Reading a nanobody interface on ribosomal protein uL10

The starting design is a nanobody that sits against helices and neighbouring loops of the bacterial large ribosomal subunit protein uL10. No binding was measured: the structures and outcomes here are all computed predictions.

Target sequence: MKKAKKYEVVEQIKELVSNSTAIYLVDYKGVNVEDINKLRSTFKKEGVTYKVFKNTLFKKALEDLGGYEQLYDQFVGMTGVAFAGENFVAPAKIIKKYFDETGKFQFKGCYLESNFYPADQLNTLASMPSKEELIAGIIGSINSPASGIVGAINAVMRDIVSLVDEISKKKAA

Starting nanobody: DVQLQESGGGLVQAGGSLRLSCAASGSVSSFLSMGWWRQAPGKEREFVARITSKGFIFLADSVKGRFTISIDSAENTLALQMNRLKPEDTAVYYCFAESSGSYWGQGTQVTVSS

Structure prediction before any mutation:
């Protein structure tokens, strides 16, 4: 790849990462083209972009941005990345479902906003309530202005993410 | 062509506080992210903190709970509030911005005496 093209790919990755609520790394070894296309379509329905980049270029982009050090060792082999939109737990649910059914598309780790989740936390991530599930629960319990409901949903999501991070840190120690 | 200028470095005793500022020639809200890196003598430059265009804050483990990063869009500045400073925080601190390239300030010296 020409030097100018590598620079363009690195810049593309930086933009994708910076605009994403979460990035999920997966090992796509053994996933056939038909299944990858189905997975890509399923991701797209949830606002998730799935792409494969050269490992060295993706790592370079993360090194340039800073704060992703806990993923650096995962950029080996056949690695793909899911870039989450508004529903930052959707990639976890999609990855878990496919992995449970096939034994392929193994989760390697993610950054959910600024919090790292290693490979053994996929079930925890997939068990998090979606934004839609939280809205349904809050509407049934709270009769508040729409701006207040959005604020409460976002606060609960941040609290759940923080609690999961604290549990993960305690187990890793 | 983005120009970044740090200020606020200096000498402080351990346990003290310092506030670094970074003035940018372009709008701070237009970057993918802005942040701070530091380099101690004989060491590689290390990540300290950054804030993304989406408002997500990343902090190195070594500074969590002690350092706070913020953007003042009205003053077009990036700030790093450093509390409970330790001698190991002694370094040159560089302002950093990511956009259509990586941009670095000249650096400001922070020295924490015991």
């Amino acid at each position: 790849m020409k030097k100018a093209k590598k620079y363009e790919v690195v810049e593309q990755i930086k933009e994708l990462v910076s605009n994403s609520t979460a990035i999920y790394l997966v090992d796509y070894k053994g996933v056939n083209v038909e299944d990858i296309n189905k997975l890509r379509s399923t991701f797209k329905k949830e606002g998730v972009t799935y792409k494969v980049f050269k490992n060295t270029l993706f790592k370079k982009a993360l090194e340039d941005l800073g704060g992703y050090e806990q993923l650096y060792d995962q950029f080996v082999g056949m690695t793909g990345v899911a870039f989450a939109g508004e529903n930052f737990v959707a990639p976890a649910k999609i990855i878990k479902k496919y992995f449970d059914e096939t034994g392929k598309f193994q989760f390697k780790g993610c950054y959910l906003e600024s919090n790292f989740y290693p490979a053994d936390q996929l079930n925890t991530l997939a068990s998090m309530p979606s934004k839609e599930e939280l809205i349904a629960g809050i509407i049934g319990s709270i009769n508040s202005p729409a701006s207040g409901i959005v604020g409460a949903i976002n606060a609960v999501m941040r609290d759940i993410v923080s609690l999961v991070d604290e549990i993960s840190k305690k187990k890793a120690a | 062509d983005v120009q970044l200028q740090e200020s606020g470095g200096g000498l402080v005793q351990a346990g003290g506080s310092l506030r670094l500022s970074c003035a940018a020639s372009g709008s701070v809200s237009s970057f993918l992210s802005m942040g701070w890196w530091r380099q101690a003598p004989g060491k590689e430059r290390e990540f300290v903190a950054r804030i993304t265009s989406k408002g997500f804050i990343f902090l190195a483990d070594s500074v969590k709970g002690r350092f706070t990063i913020s953007i003042d869009s009205a003053e077009n500045t990036l700030a790093l509030q450093m509390n409970r400073l330790k001698p190991e925080d002694t370094a040159v601190y560089y302002c950093f911005a990511e956009s259509s390239g990586s941009y670095w300030g000249q650096g400001t010296q922070v020295t924490v005496s015991s």

Numbering runs sequentially along each chain, not by an antibody scheme. In the nanobody's CDR1, Leu32 rests on the target's helical Lys14, Glu15 and Ser18. In CDR2, Arg50 hydrogen-bonds to the target's 65–68 stretch, while Phe56, Ile57 and Phe58 lie along its Glu113 and Ser114. Framework residues Trp37 and Phe47 cover the target's Gly66, and in CDR3, Glu98 pairs with the target's Lys14. Every swap below is made in the nanobody, on the running best.

1. The first candidate swaps Phe56 to Leu and Ser99 to Lys. Phe56 lies against the target's Thr21 and Glu113, while Ser99, in CDR3, grazes its Glu11. Would this candidate outcompete the starting design? Yes, it is predicted to, and it becomes the running best. Leu56 keeps the Glu113 contact, and Lys99 finds no steady partner. The nanobody's Gly101 gains a backbone hydrogen bond to the target's Glu11, though Arg50 stops packing on the target's Tyr68. Added positive charge may suit this acidic neighbourhood, but neither swap can be credited alone.

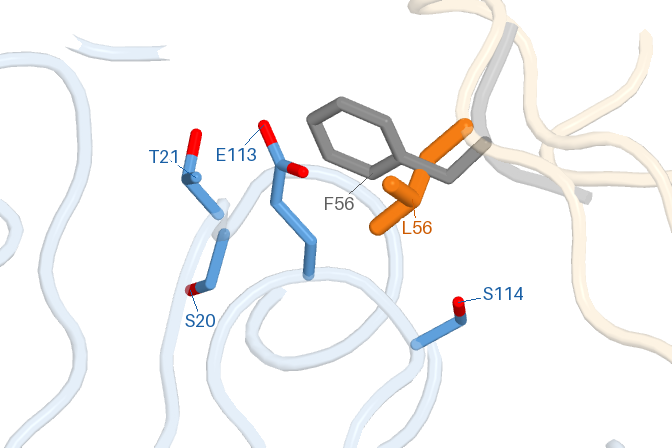
Phe56 to Leu near the target's Thr21 and Glu113, with the old side chain gray, the new one orange and target residues blue. In every panel, a dashed line is a polar contact in that particular model; the description keeps to bonds found in a majority of the models.

2. Gly101, in CDR3, hydrogen-bonds through its backbone to the target's Glu11. Does swapping Gly101 to Val give the target a stronger partner? No, the prediction is a weaker one. Val101 makes no lasting contact, and the nanobody's Trp37 leaves the target's Gly66. Glycine may allow a backbone shape that larger residues find difficult.

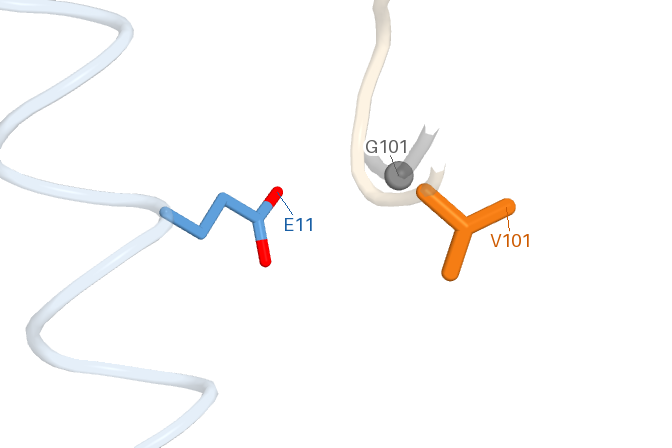
Gly101 to Val beside the target's Glu11.

3. Leu32 now touches the target's Glu15 and Ser18, and Lys54, in CDR2, touches its Asn19. Do Leu32 to Tyr and Lys54 to Tyr leave affinity intact? No, predicted affinity drops. Tyr32 keeps its neighbours and adds the target's Lys14, while Tyr54 stays on Asn19. The contacts do not explain the loss, and either ring could be responsible.

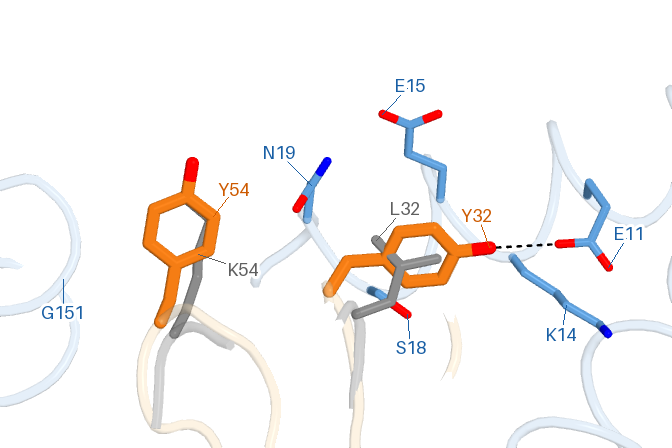
Leu32 to Tyr and Lys54 to Tyr along the target's Lys14, Glu15, Ser18 and Asn19.

4. Would swapping Lys54 to Gly, removing the side chain that rests on the target's Asn19, outcompete the running best? Plausibly not; the two are predicted to be evenly matched, so Lys54 stays. Gly54 has no steady contact, which suggests that touching Asn19 from here contributes little.

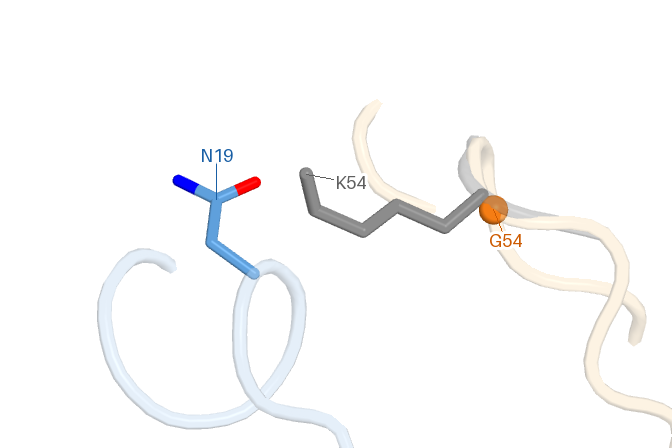
Lys54 to Gly beside the target's Asn19.

5. This candidate combines Leu32 to Ile, over the target's Glu15 and Ser18, with Gly101 to Tyr, at the backbone bond to its Glu11. Does the target get a stronger partner? No, a weaker one is predicted. Ile32 shifts to the target's Lys14 and Glu15, and Tyr101 loses the bond. CDR2 also rearranges, gaining some contacts but losing Ile57's backbone bond to the target's Ser114. The result fits a preference for glycine at 101, although Ile32 may share the blame.

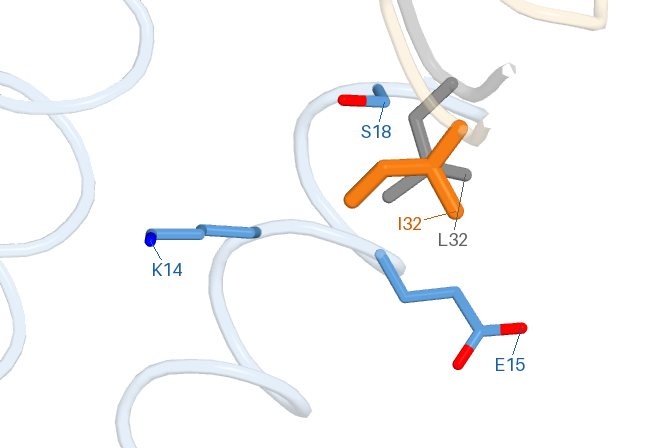
Leu32 to Ile against the target's Lys14, Glu15 and Ser18.

6. Leu32 sits on the target's Glu15 and Ser18, and Thr52, in CDR2, just brushes that same serine. Does affinity survive Leu32 to Glu together with Thr52 to Lys? No, predicted affinity falls steeply. The nanobody can no longer be placed reliably, so there are no new contacts to read. Repulsion between Glu32 and the target's Glu15 is one possible cause, and crowding by the long lysine is another.

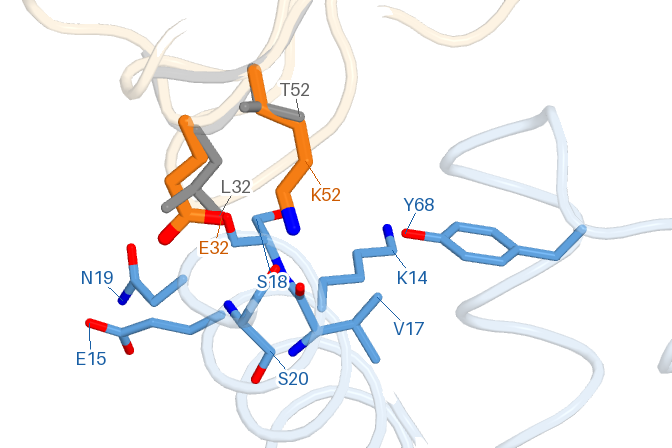
Leu32 to Glu and Thr52 to Lys, laid onto the earlier pose near the target's Glu15, Ser18 and Tyr68.

7. Leu56 leans on the target's Glu113. Would swapping Leu56 to Asn, similar in size but polar, outcompete the running best? No, it is expected to lose. Asn56 still touches Glu113, while the nanobody's Trp37 loses the target's Gly66. This spot probably favors a nonpolar side chain, since an amide gives up water here without gaining a hydrogen bond to the target.

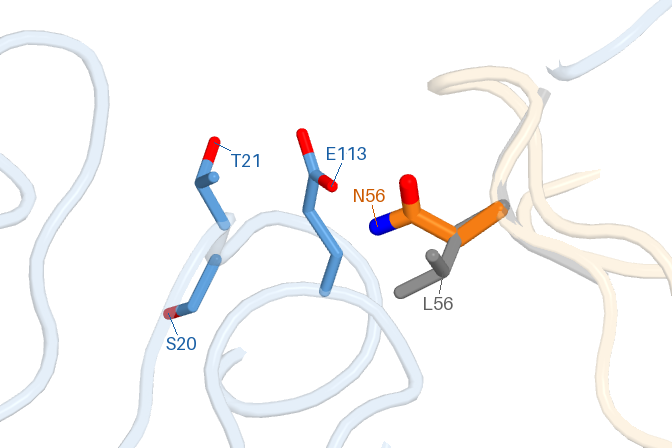
Leu56 to Asn near the target's Thr21 and Glu113, with the old binder laid onto the new pose.

8. Ser53, in CDR2, only skims the target's Asn19. Does swapping Ser53 to Asn make a stronger partner? No, an equivalent one is predicted, and the serine is kept. Asn53 lightly touches the target's Ser18 and Asn19, apparently too loosely to matter.

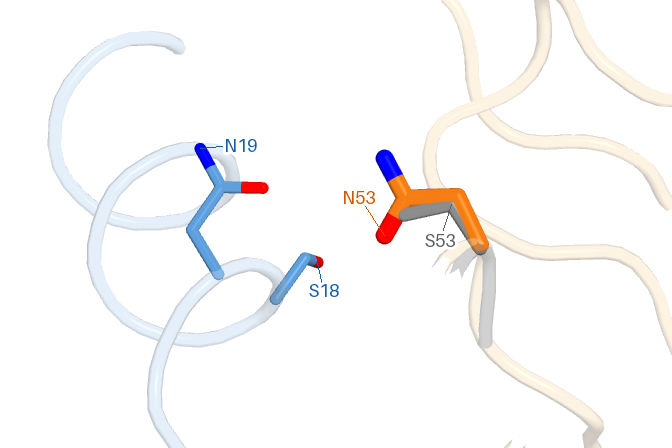
Ser53 to Asn next to the target's Ser18 and Asn19.

9. Phe58 nestles against the target's Gly67, Tyr68 and Ser114. Does swapping Phe58 to Tyr leave affinity intact? Yes, predicted affinity is about the same, and the running best is unchanged. Tyr58 keeps those contacts and hydrogen-bonds to the target's Tyr68, on which the nanobody's Arg50 packs again. The new bond may merely repay the cost of taking a hydroxyl out of water.

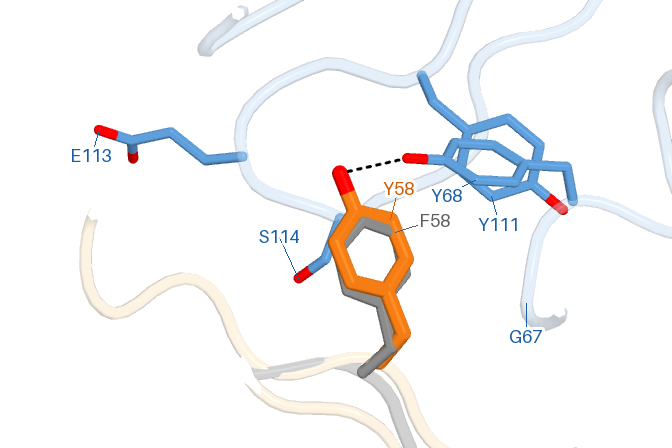
Phe58 to Tyr among the target's Gly67, Tyr68 and Ser114.

10. Glu98 forms a salt bridge with the target's Lys14 and packs on its Leu65, while lying near its like-charged Glu11. Would swapping Glu98 to Ile outcompete the running best? Yes, it is predicted to, and this candidate takes over as the running best. Ile98 packs on the target's Lys14, Glu15 and Leu65. The nanobody's Trp37 gains the target's Glu63 and Asp64, Arg50 packs on Tyr68 again, and Gly101's backbone bond moves from the target's Glu11 to Glu15. Removing the repulsion and offering a nonpolar surface to Leu65 and the stem of Lys14 probably outweighs the lost salt bridge.

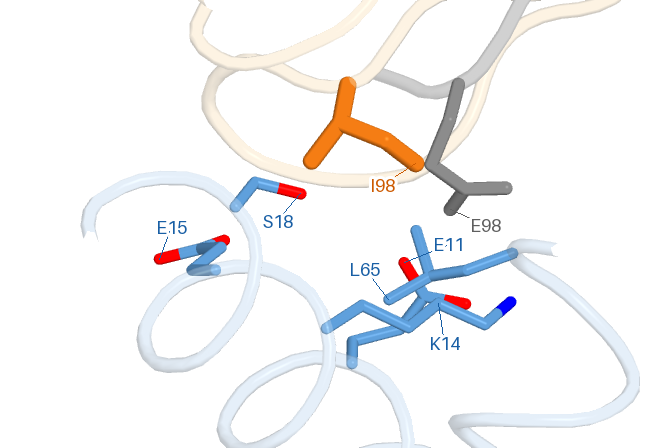
Glu98 to Ile amid the target's Glu11, Lys14, Glu15 and Leu65.

11. Arg50 hydrogen-bonds to the backbone of the target's Leu65 and Gly66 and to its Tyr68, while Gly101 bonds to its Glu15. Do Arg50 to Leu and Gly101 to Arg make a stronger partner? No, the prediction is a much weaker one. No trustworthy pose emerges. Leucine cannot supply the arginine's hydrogen bonds, but the glycine is lost too, so the cause cannot be pinned on one swap.

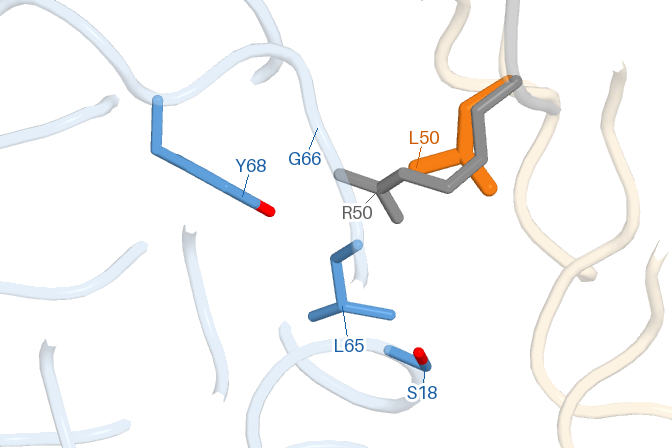
Arg50 to Leu, laid onto the earlier pose by the target's Leu65, Gly66 and Tyr68.

12. In the running best, Leu32 touches the target's Glu15 and Asn19, and Leu56 its Thr21 and Glu113. Is affinity intact after Leu32 to Ile and Leu56 to Asp? No, predicted affinity drops sharply. Ile32 keeps its contacts and adds the target's Ser18, while Asp56 loses Thr21 and puts a negative charge beside Glu113. That repulsion is the likelier cause, though the isoleucine may contribute.

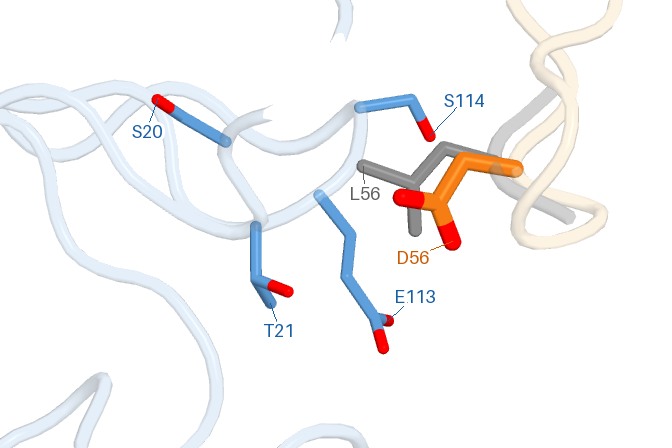
Leu56 to Asp near the target's Thr21 and Glu113.

13. Ser53 lies at the fringe of the target's Ser18 and Asn19, and Leu56 rests on its Thr21 and Glu113. Would a candidate with Ser53 to Arg and Leu56 to Lys outcompete the running best? No, it is predicted to lose heavily. Arg53 hydrogen-bonds to the target's Asn19, and Lys56 to the backbone of its Ser20, without a salt bridge to Glu113. Meanwhile the nanobody's Trp37 loses the target's Glu63 and Asp64, and Arg50 stops packing on Tyr68. The new bonds at the edge may come at the expense of packing elsewhere.

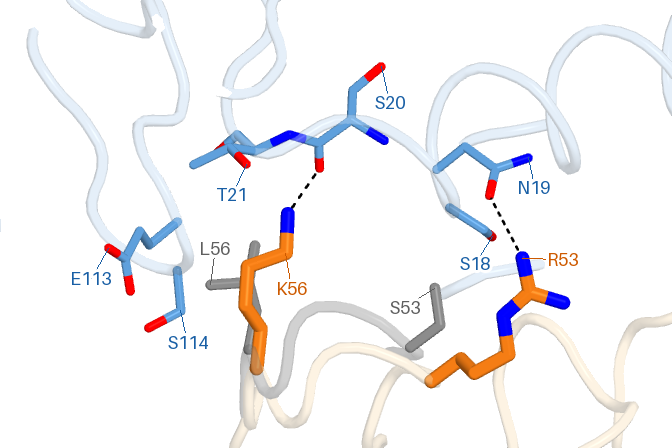
Leu56 to Lys and Ser53 to Arg near the target's Asn19, Ser20, Thr21 and Glu113.

14. Thr52 hardly reaches the target's Ser18, while Leu56 covers its Thr21 and Glu113. Do Thr52 to Gln and Leu56 to Phe give the target a stronger partner? No, a comparable one is predicted, so neither swap is kept. Gln52 hydrogen-bonds to the target's Tyr68 and the backbone of its Ser18 and Ser20, and Phe56 packs where the leucine did. Position 56 seems to accept either nonpolar residue, although the two swaps could be offsetting each other.

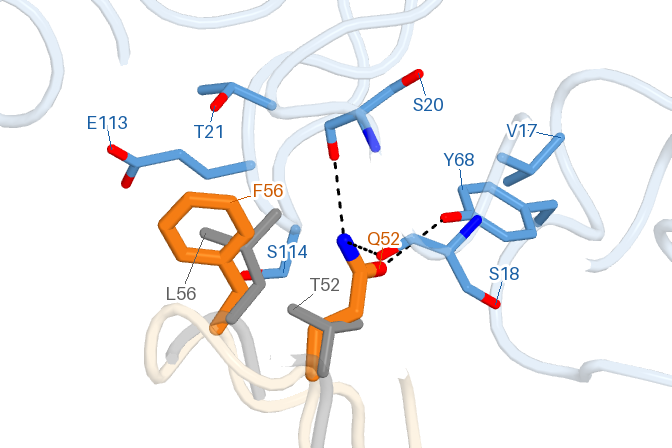
Leu56 to Phe and Thr52 to Gln near the target's Ser18, Ser20, Thr21, Tyr68 and Glu113.

15. Arg50 bonds to the target's Leu65, Gly66 and Tyr68, and Ser102, in CDR3, to its Glu11 and Lys14. Do Arg50 to Met and Ser102 to Asn preserve affinity? No, predicted affinity falls a long way. The complex has no dependable pose. Methionine offers much of arginine's reach but none of its hydrogen-bond donors, and Asn102 may disturb the other set of bonds as well.

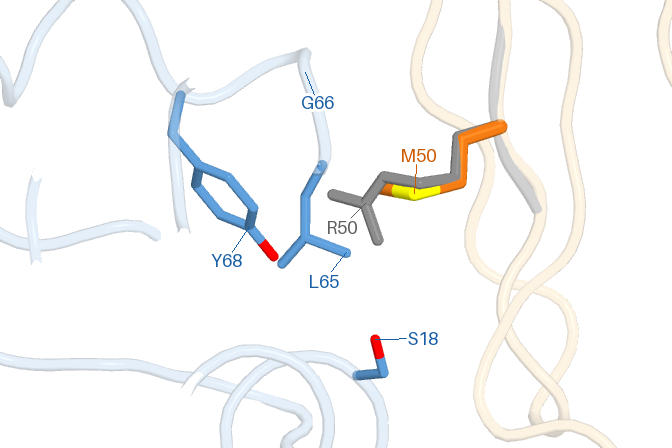
Arg50 to Met, laid onto the earlier pose beside the target's Leu65, Gly66 and Tyr68.

16. Would swapping Arg50 to Glu on its own, at those bonds to the target's Leu65, Gly66 and Tyr68, outcompete the running best? No, it is expected to lose by a wide margin. This single swap is enough to leave the pose uncertain. Backbone carbonyls at a helix end welcome a positive hydrogen-bond donor, which would explain why glutamate, leucine and methionine all appear in much poorer candidates.

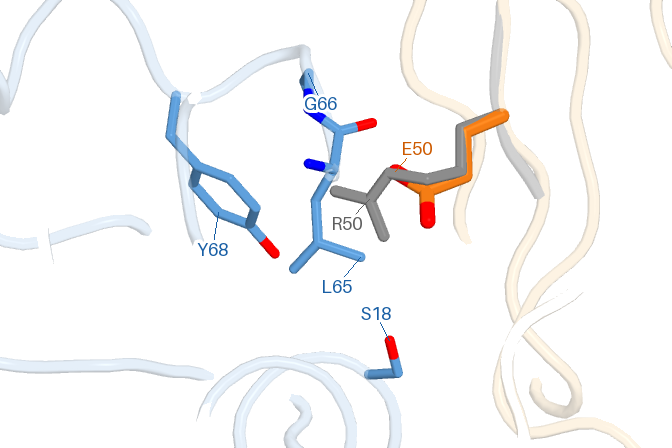
Arg50 to Glu, laid onto the earlier pose facing the target's Leu65, Gly66 and Tyr68.

17. Phe58 packs on the target's Gly67, Tyr68 and Ser114, while Phe96, in CDR3, glances off its Leu65. Do Phe58 to Trp and Phe96 to Ile make a stronger partner? No, a far weaker one is predicted. Trp58 gains a hydrogen bond to the backbone of the target's Glu113 but leaves Gly67, and Ile96 has no steady contact. The nanobody also loses Ile57's bond to the target's Ser114 and some packing by Trp37 and Arg50. The larger ring may displace its neighbours, or Phe96 may have been supporting the nanobody's own structure.

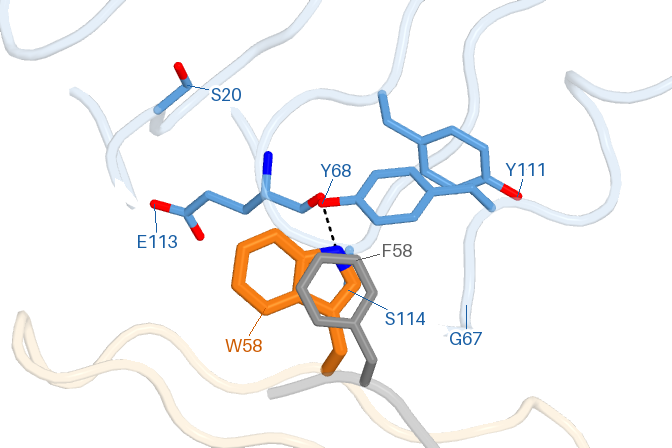
Phe58 to Trp among the target's Gly67, Tyr68, Glu113 and Ser114.

18. Leu32 rests on the target's Glu15 and Asn19. Does swapping Leu32 to Thr leave affinity intact? Yes, predicted affinity holds about level, and the leucine stays. Thr32 keeps both contacts and hydrogen-bonds to Glu15, as does the backbone of the nanobody's Ser100, while Trp37 loses the target's Glu63. Polar gains may be balancing a smaller nonpolar surface.

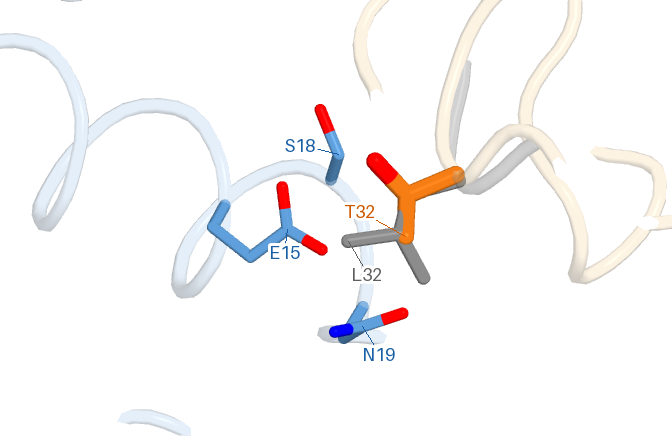
Leu32 to Thr by the target's Glu15, Ser18 and Asn19.

The overall best is the tenth candidate, carrying Phe56 to Leu, Ser99 to Lys and Glu98 to Ile. It is predicted to bind far better than the start, with a confidently modelled interface.

Final nanobody: DVQLQESGGGLVQAGGSLRLSCAASGSVSSFLSMGWWRQAPGKEREFVARITSKGLIFLADSVKGRFTISIDSAENTLALQMNRLKPEDTAVYYCFAIKSGSYWGQGTQVTVSS

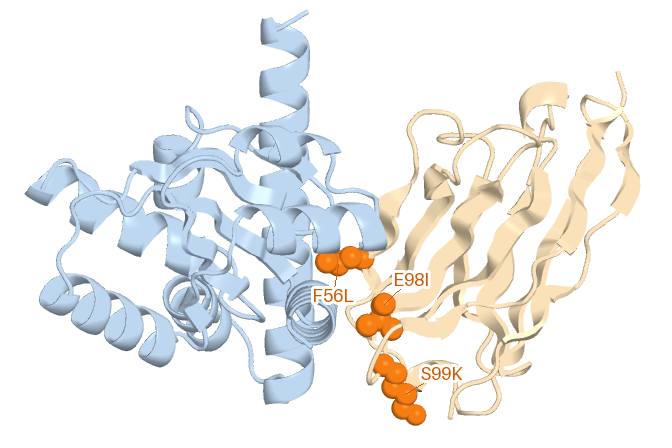
The whole final complex, with the target pale blue, the binder pale orange and side chains that differ from the start as orange spheres.

What does this target want from a binder? The predictions favor arginine at nanobody position 50, bonding to the target's Leu65, Gly66 and Tyr68, with Trp37 and Phe47 packing nearby. They favor nonpolar isoleucine over glutamate at 98, against the target's Lys14, Glu15 and Leu65. Beside the target's Glu113 and Ser114, they favor leucine or phenylalanine at 56, the backbone bond from Ile57, and phenylalanine or tyrosine at 58. Along the target's acidic helix face, they favor keeping Gly101 and Ser102 for hydrogen bonding, with leucine or threonine at 32. Positions 53 and 54 tolerate asparagine and glycine respectively.

The predictions argue against replacing Arg50, enlarging Gly101, making position 56 polar or charged, and placing acids near the target's Glu11, Glu15 or Glu113. Tryptophan at 58 and tyrosine or isoleucine at 32 are also suspect, though seen only in paired swaps. Extra hydrogen bonds are no guarantee of better predicted binding, particularly when existing packing is lost.